Editing an antibody against ClpS

The target is ClpS, an adapter protein of the ATP-dependent Clp protease, from the Terrabacteria group. Its sequence: MSTLTVTPVLGSGVETRNQTLKPWKVIVLNDDFNTFEHVARCLLKYIPNLTPDRAWELTNQIHNEGRAIVWVGSLEQAELYHEQLKREGLTLAPLENT

The starting design is an antibody Fv with a heavy chain (HC) and a light chain (LC): VH: QVQLQESGPGLVKPSETLSLTCTVSGFFDPILEIHWVRQAPGKGLEWLGVINTRGQKEYNTPFTSRLTISVDTSKNQFSLKLSSVTAADTAVYYCARILDRSLDHWGQGTLVTVSS VL: EIVLTQSPDFQSVTPKEKVTITCRASQSIRNYLHWYQQKPDQSPKLLIKHASTLQSGIPSRFSGSGSGTDFTLTINSLEAEDAATYYCQQLLNNRSTFGQGTKLEIK

Predicted complex (target, then binder):
């Protein structure tokens, strides 16, 4: 479902024209090492404005669909979250701005 | 701190269903996931399965046909049912909380004996 | 299924000596290996997580090492209270197995 392109940017303010800004996406991938608990805790810890329910939803999406966009926004913040999640042992796709 | 308490019948007849609950209290854990582990008398630890508060679960393969793990989030209660029990299912049953990929808090355990 | 094999099954040891327990995994589990202590009639207690990280409140005489398939739990100066059964555990991809256990007794 490609409805995520109209999802408001989390944690940095509201953007009304996502296409013109080419916001950067932090994408977490499924892997054979991490647990539901670890993924959900890492998202809740580092990704701003997540609720526990949303962290579980993203965790479920990663597990069942192989990937989820967990943050969309500026390059500088995306780089920070990408590095933080990678340090926790999560598997990340390369950053992309589409 | 998180506290876990197992409860159940203590004695179950062969071929019947063993039912246990694990109640979690002490403080709120926004990311709660519970593992079930058992230990037959004089034997080692055997992992049974895992469930989180969204009902996502995994079972140890030998138990997939007999084991049901569930959660009631309104009560912070996790349940285990094991059907068609035999004497081999006699064990102390534990629930444990995962934190940082390890089981950092365990309940005190409850002994279930399968006997006629 | 990932099998964990501990060695030895049983060891009788003298206080203040160094004790080493090993755990071998049937395939690589990186550093996702945890150690637990279980005293008679008690629940298991987490000692070491991620192969080498000492859990809060655990005495510094306990240490762990290893990665991949070969892991070691070390007690550098055994105390009488360390008499217990020790288990290694792996927990990957929401599935877990335990080693068969190592029982330590004090001479």
């Amino acid at each position: 479902m490609s409805t995520l392109t109209v999802t408001p940017v989390l944690g940095s303010g509201v953007e009304t024209r996502n296409q013109t800004l080419k916001p950067w996406k932090v994408i977490v991938l499924n892997d054979d090492f991490n647990t539901f608990e670890h993924v959900a805790r890492c998202l809740l810890k580092y990704i701003p404005n997540l609720t526990p329910d949303r962290a579980w939803e993203l965790t479920n999406q990663i597990h069942n669909e192989g990937r989820a966009i967990v943050w969309v926004g500026s390059l500088e913040q995306a780089e920070l979250y990408h590095e933080q999640l990678k340090r926790e042992g999560l598997t990340l796709a390369p950053l992309e701005n589409t | 701190q998180v506290q876990l308490q197992e409860s159940g019948p203590g004695l179950v007849k062969p071929s019947e269903t063993l039912s246990l609950t694990c109640t979690v209290s002490g403080f709120f854990d926004p990311i709660l996931e519970i593992h079930w582990v058992r230990q037959a008398p004089g034997k080692g630890l055997e992992w049974l399965g895992v469930i989180n508060t969204r009902g996502q679960k995994e079972y140890n393969t030998p138990f997939t046909s007999r084991l049901t793990i569930s959660v009631d989030t309104s009560k912070n209660q996790f349940s285990l049912k094991l059907s068609s029990v035999t004497a081999a299912d006699t064990a102390v049953y534990y629930c444990a909380r995962i934190l940082d990929r390890s089981l950092d808090h365990w309940g005190q355990g409850t002994l279930v004996t399968v006997s006629s | 299924e990932i099998v964990l094999t501990q060695s030895p099954d049983f060891q009788s040891v003298t206080p203040k000596e160094k004790v080493t327990i090993t755990c071998r995994a049937s395939q690589s589990i990186r550093n996702y290996l945890h150690w637990y202590q279980q005293k008679p009639d008690q629940s298991p207690k987490l000692l070491i997580k991620h192969a080498s990280t000492l859990q809060s409140g655990i005495p510094s005489r306990f240490s762990g090492s290893g990665s991949g398939t070969d892991f070691t739990l070390t007690i550098n100066s055994l105390e009488a209270e360390d008499a217990a059964t020790y288990y290694c555990q792996q927990l990957l991809n929401n599935r877990s197995t335990f080693g068969q256990g190592t029982k330590l007794e004090i001479k």

Every structure here is predicted, and every binding outcome is inferred from those predictions rather than measured. Numbering runs sequentially along each chain, without an antibody numbering scheme. Binder positions carry HC or LC, and all other numbered residues belong to ClpS.

The first heavy-chain loop, CDR-H1, sets HC Ile31 among the helical residues Glu37, Ala40, Arg41, Leu44 and Trp56, while HC Asp29 forms a salt bridge with Arg41. CDR-H2 gathers around Trp56, and CDR-H3 lies along Glu37, His38 and Arg41. The light chain covers the stretch from Asp32 to Phe36. Each mutant is made from, and compared with, the best design so far, called the incumbent.

1. The edit is HC aspartate 100 to lysine, in CDR-H3, where the aspartate's backbone hydrogen-bonds to Glu37. Computed binding goes down sharply, and the mutant cannot be placed reliably on ClpS. A backbone bond does not explain a side-chain preference, but the aspartate may help shape the loop or offset nearby arginines.

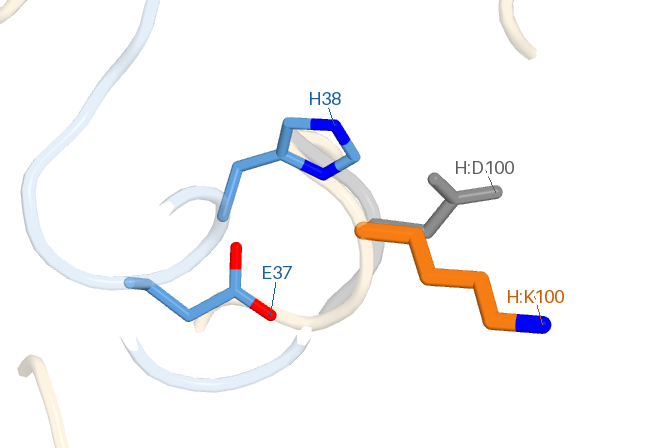
HC aspartate 100 (gray) to lysine (orange), overlaid on the incumbent's pose, with target Glu37 and His38 in blue. In every panel, a dashed line is a polar contact in that particular model; a bond that most other predictions lack is treated as absent in the text.

2. HC threonine 53 to tyrosine replaces a CDR-H2 residue that hydrogen-bonds to Trp56. Computed binding holds level, so the incumbent stays. The tyrosine only grazes Trp56, while HC Pro30 gains a backbone hydrogen bond to that tryptophan and leaves Leu44. The gains and losses may cancel.

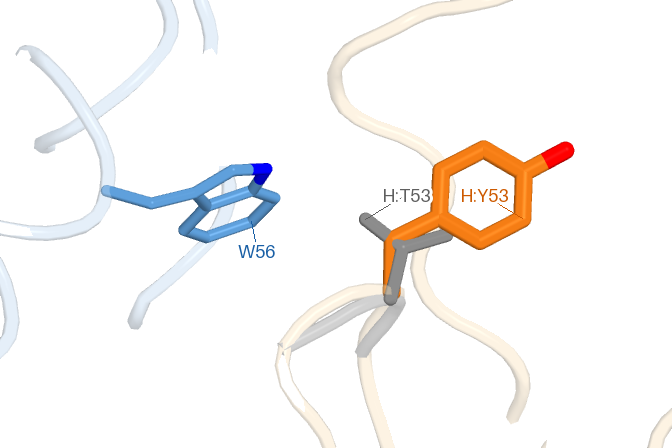
HC threonine 53 to tyrosine, beside target Trp56.

3. In CDR-L1, LC tyrosine 32 to threonine removes a ring that rests against Phe33. The edit is computed to be neutral and is not kept. Threonine makes no lasting contact with ClpS, which suggests that the other light-chain residues around Phe33 cover it well enough.

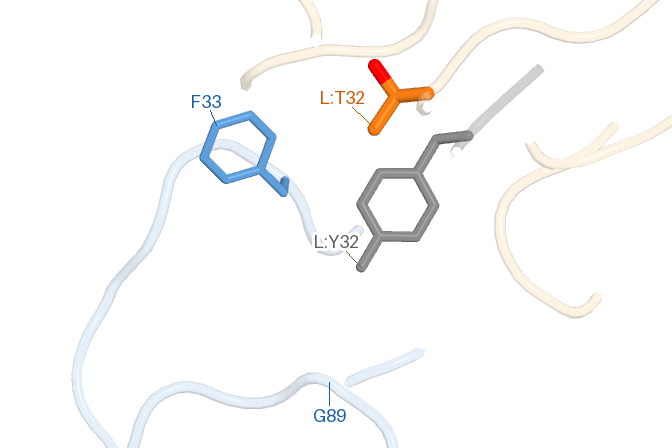
LC tyrosine 32 to threonine, with target Phe33 and Gly89.

4. LC asparagine 94 to serine shortens a CDR-L3 residue that touches Thr35 and Phe36 and hydrogen-bonds to the Phe36 backbone. This is computed to be strongly unfavorable, and no dependable pose emerges. Serine can form hydrogen bonds too, but it is probably too short to make this one.

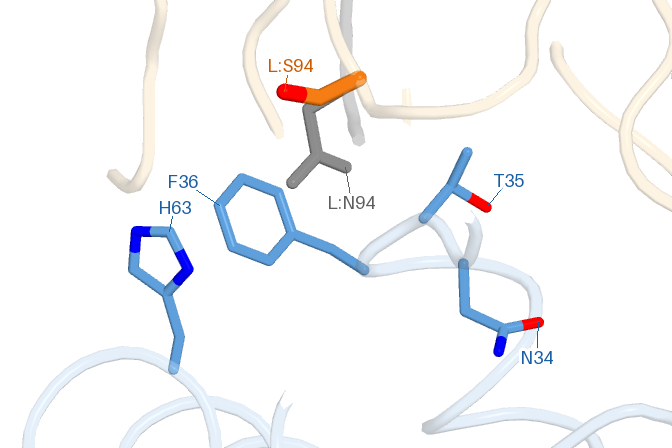
LC asparagine 94 to serine, overlaid on the incumbent's pose, with target Asn34, Thr35, Phe36 and His63.

5. LC leucine 92 to isoleucine changes a CDR-L3 side chain lying against Phe33. Computed binding goes up, and the mutant becomes the incumbent. Isoleucine touches the same residue, so the contacts alone do not explain the gain. Branching closer to the backbone may fit the ring better or steady the loop.

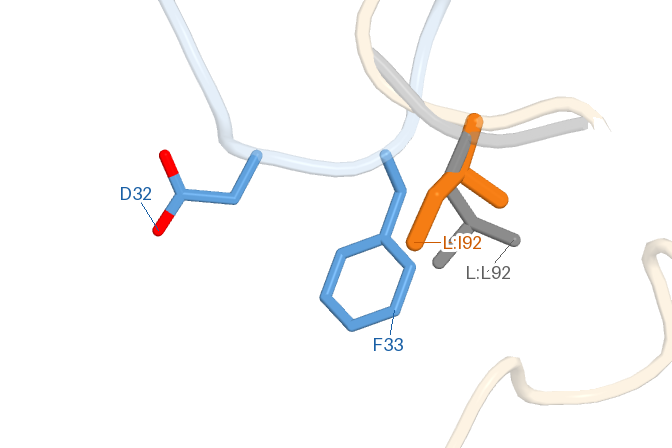
LC leucine 92 to isoleucine, with target Asp32 and Phe33.

6. The edit is HC glutamine 56 to methionine, in CDR-H2. The glutamine touches Phe36 and Asn60 and hydrogen-bonds to the latter. The change is computed to be favorable and is carried forward. Methionine gives up the bond, keeps both neighbors and adds Thr59, while HC Ile31 loses a contact with Pro52. A flexible, nonpolar chain seems to suit the surface beside Phe36 better than an amide does.

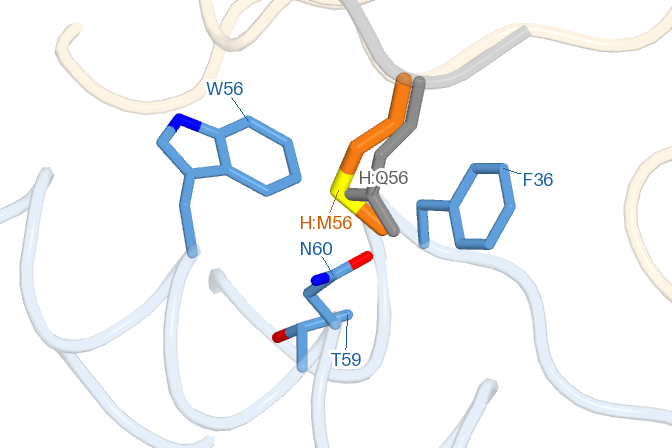
HC glutamine 56 to methionine, among target Phe36, Trp56, Thr59 and Asn60.

7. HC asparagine 52 to methionine alters a CDR-H2 residue that sits against Trp56. Computed binding goes down, and the asparagine stays. Methionine reaches both Phe36 and Trp56, and HC Arg54 gains a salt bridge with Asp53, but HC Pro30 comes off Leu44. The longer side chain may win its contacts by nudging the neighboring loop out of place.

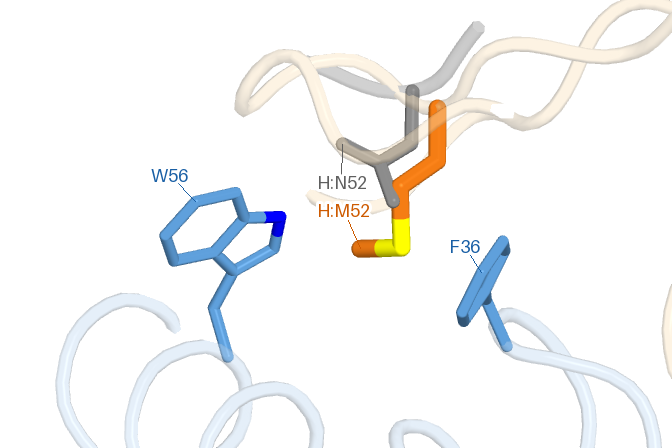
HC asparagine 52 to methionine, with target Phe36 and Trp56.

8. HC glutamate 33 to aspartate trims a CDR-H1 side chain that lies against Glu37 and hydrogen-bonds to its backbone. The edit is computed to be unfavorable. Both contacts survive, but HC Pro30 loses Leu44 and HC Leu99 loses Arg41. Making the same bond with a shorter reach probably shifts the surrounding loops.

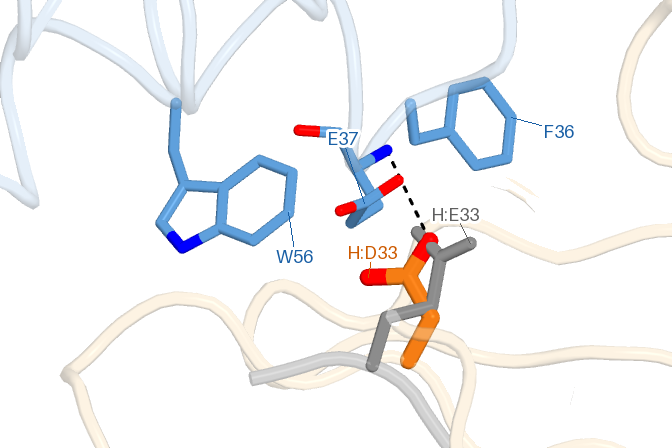
HC glutamate 33 to aspartate, with target Phe36, Glu37 and Trp56.

9. In CDR-H3, HC isoleucine 98 to methionine swaps a residue resting on Glu37. Computed binding goes down steeply. Methionine keeps Glu37 and adds Thr35, and HC Arg54 gains a salt bridge with Asp53, so the contacts do not account for the drop. There may be too little room for a longer side chain.

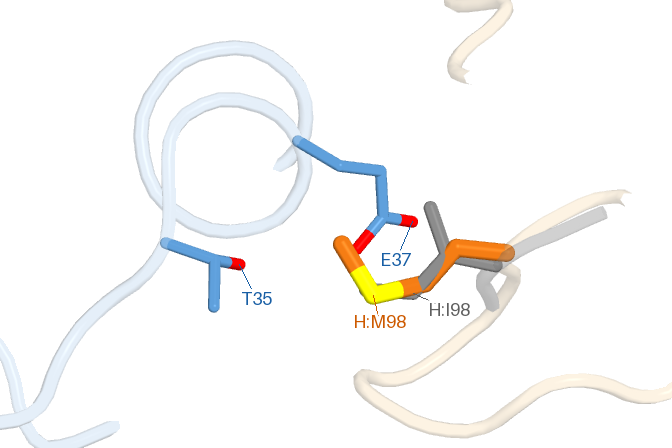
HC isoleucine 98 to methionine, with target Thr35 and Glu37.

10. This mutant combines HC isoleucine 31 to leucine, HC glycine 55 to glutamate and HC leucine 99 to tyrosine. HC Ile31 touches Glu37, Ala40, Arg41, Leu44 and Trp56, HC Gly55 has no stable contact, and HC Leu99 leans on Arg41. Computed binding goes up, and all three edits enter the incumbent. HC Leu31 trades Glu37 for Pro52 and retains a backbone hydrogen bond to Arg41, HC Tyr99 stays on Arg41, and HC Glu55 finds no steady partner. Leucine may fit the nonpolar patch better, and aromatic rings often pair well with arginine, but no single edit can take the credit.

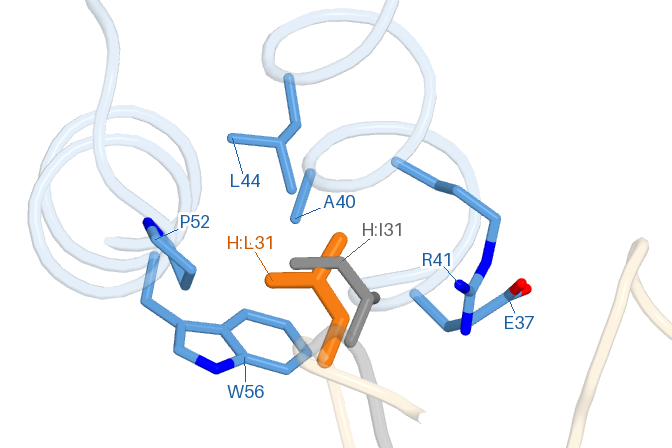
HC isoleucine 31 to leucine, among target Glu37, Ala40, Arg41, Leu44, Pro52 and Trp56.

11. The edits are HC leucine 31 to phenylalanine, HC asparagine 52 to aspartate and LC isoleucine 92 to glutamate. The old residues touch the patch around Leu44, Trp56 and Phe33, respectively. Together the edits are computed to be strongly unfavorable. Neither new heavy-chain residue holds a contact, and LC Glu92 only brushes Phe33. HC Thr53, HC Arg54 and HC Met56 also lose contacts with Trp56, Glu57 and Thr59, in that order. An oversized ring, new charges beside aromatic surfaces, or both could be responsible.

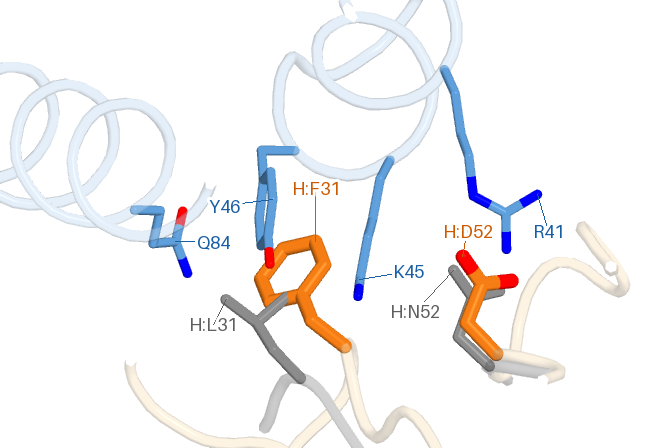
HC leucine 31 to phenylalanine and HC asparagine 52 to aspartate, with the incumbent overlaid on the mutant's pose near target Arg41, Lys45, Tyr46 and Gln84.

12. HC threonine 53 to arginine comes with LC arginine 30 to phenylalanine and LC asparagine 94 to serine. In the incumbent, these positions hydrogen-bond to Trp56, touch Phe33 and hydrogen-bond to the Phe36 backbone, respectively. Computed binding goes far down, and the prediction settles on no trustworthy pose. The serine edit behaves this way alone in mutant 4, so it may be sufficient, leaving the other two hard to judge.

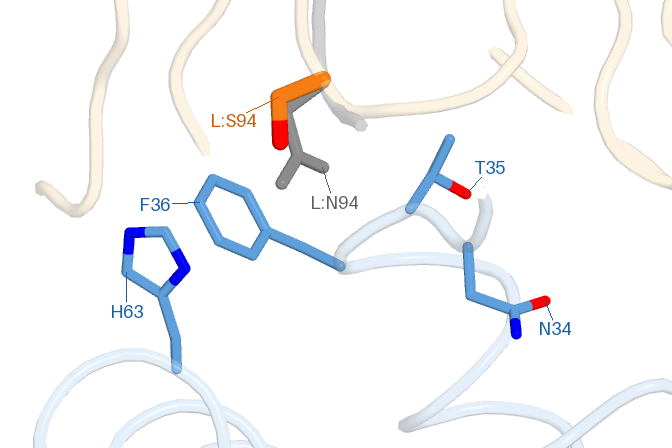
LC asparagine 94 to serine, superimposed on the incumbent's pose beside target Asn34, Thr35, Phe36 and His63.

13. HC isoleucine 98 to alanine removes most of a side chain that touches Glu37. Computed binding is essentially unchanged, and the incumbent stands. Alanine still meets Glu37, its backbone hydrogen-bonds to Arg41, and LC Leu91 picks up Thr35, though HC Glu33 comes close to the like charge of Glu37. Read alongside mutant 9, this suggests that the position tolerates shrinking better than lengthening.

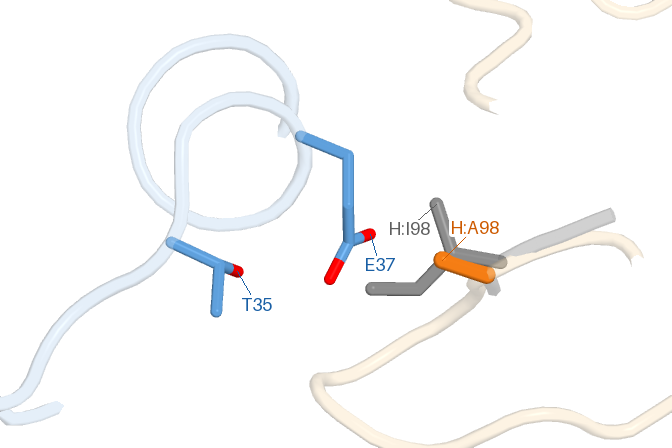
HC isoleucine 98 to alanine, with target Thr35 and Glu37.

14. This mutant joins HC leucine 31 to glutamine, HC aspartate 100 to glutamine and LC isoleucine 29 to tyrosine. The leucine fills the patch around Leu44, the aspartate's backbone bonds to Glu37, and the isoleucine skims Phe33. The set is computed to be highly unfavorable. HC Gln31 loses Leu44 but hydrogen-bonds to Trp56 and the Pro52 backbone, HC Gln100 keeps its backbone bond, and LC Tyr29 settles against Phe33. Further contacts form with Thr35 and Gly89. Burying a polar amide or losing the aspartate's charge may outweigh these additions.

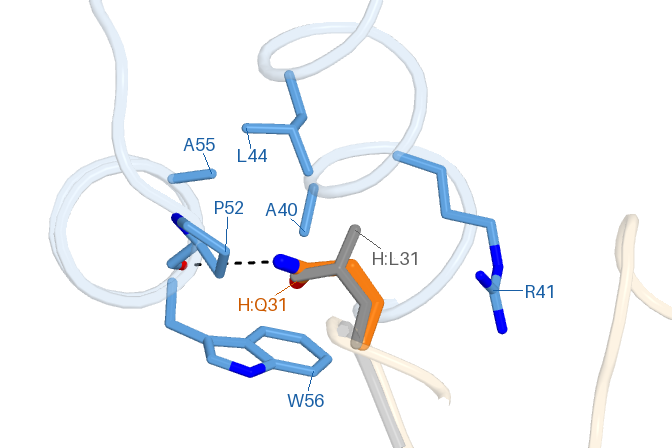
HC leucine 31 to glutamine, among target Ala40, Arg41, Leu44, Pro52, Ala55 and Trp56.

15. LC asparagine 94 to isoleucine puts a nonpolar side chain where the amide touches Thr35 and Phe36 and bonds to the Phe36 backbone. Computed binding goes down by a wide margin. Isoleucine keeps the packing but cannot make the bond. New hydrogen bonds reach the backbones of Phe33 and Asn34, while HC Arg101 loses its bonds to His38 and Glu88, and HC Leu31 its bond to Arg41. Together with the serine result, this suggests that the asparagine helps align the wider interface.

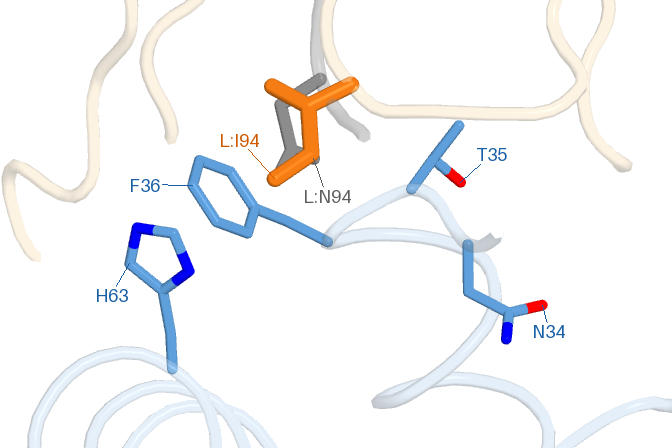
LC asparagine 94 to isoleucine, with target Asn34, Thr35, Phe36 and His63.

16. The edits are HC proline 30 to tyrosine, HC glutamate 33 to asparagine and LC asparagine 93 to histidine. HC Pro30 touches Pro52, HC Glu33 meets Phe36 and bonds to the Glu37 backbone, and LC Asn93 touches Asp32 and shares a backbone hydrogen bond with Phe33. The combination is computed to be very unfavorable, and its placement on ClpS is uncertain. Shortening HC Glu33 may contribute, as in mutant 8, but the effects cannot be separated.

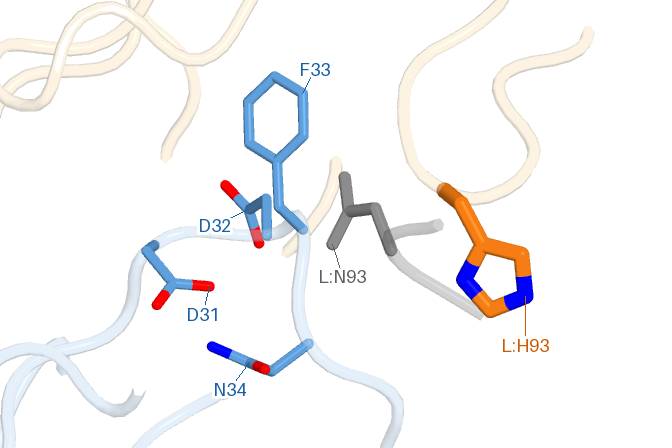
LC asparagine 93 to histidine, with target Asp31, Asp32, Phe33 and Asn34.

17. HC phenylalanine 28 to serine accompanies HC leucine 31 to isoleucine and LC isoleucine 92 to valine. HC Phe28 has no regular contact, HC Leu31 occupies the patch around Leu44, and LC Ile92 lies on Phe33. Computed binding stays about the same, and the edits are not kept. HC Ser28 remains unengaged, HC Ile31 exchanges Pro52 for Glu37 and lacks the backbone bond to Arg41, and LC Val92 holds Phe33. Both contact sites seem to accept similar aliphatic residues, although opposing effects could be hidden.

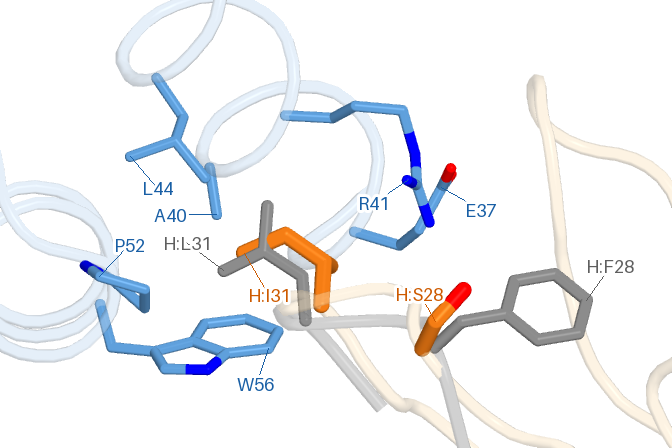
HC leucine 31 to isoleucine and HC phenylalanine 28 to serine, with target Glu37, Ala40, Arg41, Leu44, Pro52 and Trp56.

18. This mutant carries HC arginine 54 to phenylalanine, HC methionine 56 to isoleucine and HC isoleucine 98 to valine. The arginine touches Trp56, bonds to the Asp53 backbone and forms a salt bridge with Glu57. The methionine touches Phe36, Thr59 and Asn60, and HC Ile98 touches Glu37. Computed binding goes down. HC Phe54 keeps its neighbors without the polar bonds, HC Ile56 trades Thr59 for Trp56, and HC Val98 stays on Glu37. HC Leu31 and HC Glu33 also lose their hydrogen bonds to Arg41 and Glu37. The missing polar links are a plausible cause, though no edit is isolated.

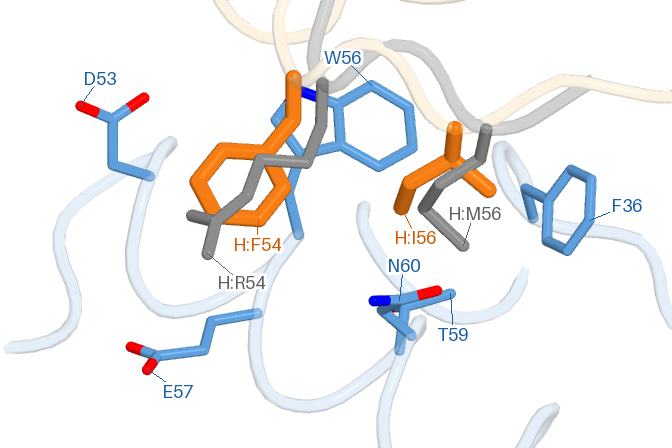
HC methionine 56 to isoleucine and HC arginine 54 to phenylalanine, with target Phe36, Asp53, Trp56, Glu57, Thr59 and Asn60.

The best design overall is mutant 10, which carries LC Ile92, HC Met56, HC Leu31, HC Glu55 and HC Tyr99. Its computed binding is far above that of the start, and its interface is predicted with confidence. Its sequence: VH: QVQLQESGPGLVKPSETLSLTCTVSGFFDPLLEIHWVRQAPGKGLEWLGVINTREMKEYNTPFTSRLTISVDTSKNQFSLKLSSVTAADTAVYYCARIYDRSLDHWGQGTLVTVSS VL: EIVLTQSPDFQSVTPKEKVTITCRASQSIRNYLHWYQQKPDQSPKLLIKHASTLQSGIPSRFSGSGSGTDFTLTINSLEAEDAATYYCQQLINNRSTFGQGTKLEIK

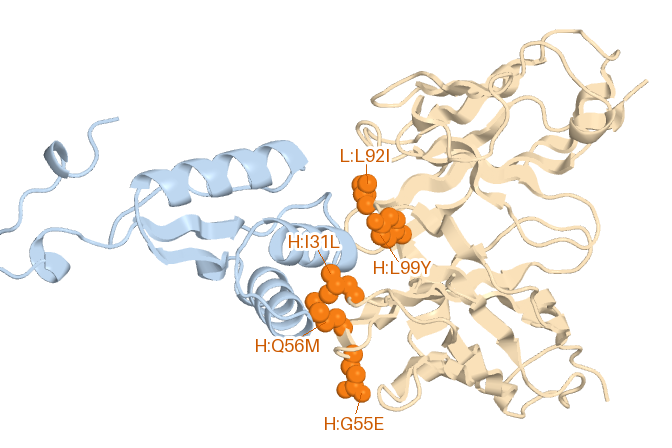
The final complex, with ClpS in pale blue, the binder in pale orange and the side chains that differ from the start as orange spheres.

Against ClpS, the predictions favor moderately sized nonpolar side chains held in place by well-positioned hydrogen bonds. That means leucine or isoleucine at HC 31 for the patch around Ala40, Leu44 and Trp56, methionine at HC 56 beside Phe36 and Thr59, and isoleucine over leucine at LC 92 against Phe33. The clearest polar preferences are LC Asn94 and HC Glu33, which reach the backbone of Phe36 and Glu37. The predictions also favor keeping HC Asp100 and HC Asn52. HC Asp29 and HC Tyr99 on Arg41, HC Arg54 on Glu57 and HC Arg101 on His38 add to the modelled interface, though none is tested alone.

HC 53 and LC 32 appear more forgiving, and HC 98 accepts alanine. The changes to avoid are replacing LC Asn94, shortening HC Glu33, reversing the charge at HC 100 and putting methionine at HC 52 or HC 98. Aromatic or polar residues at HC 31 look risky too, on the evidence of combined edits only. Extra contacts alone do not reliably raise computed binding, so new packing is best sought where it leaves the bonds to the target's backbone intact.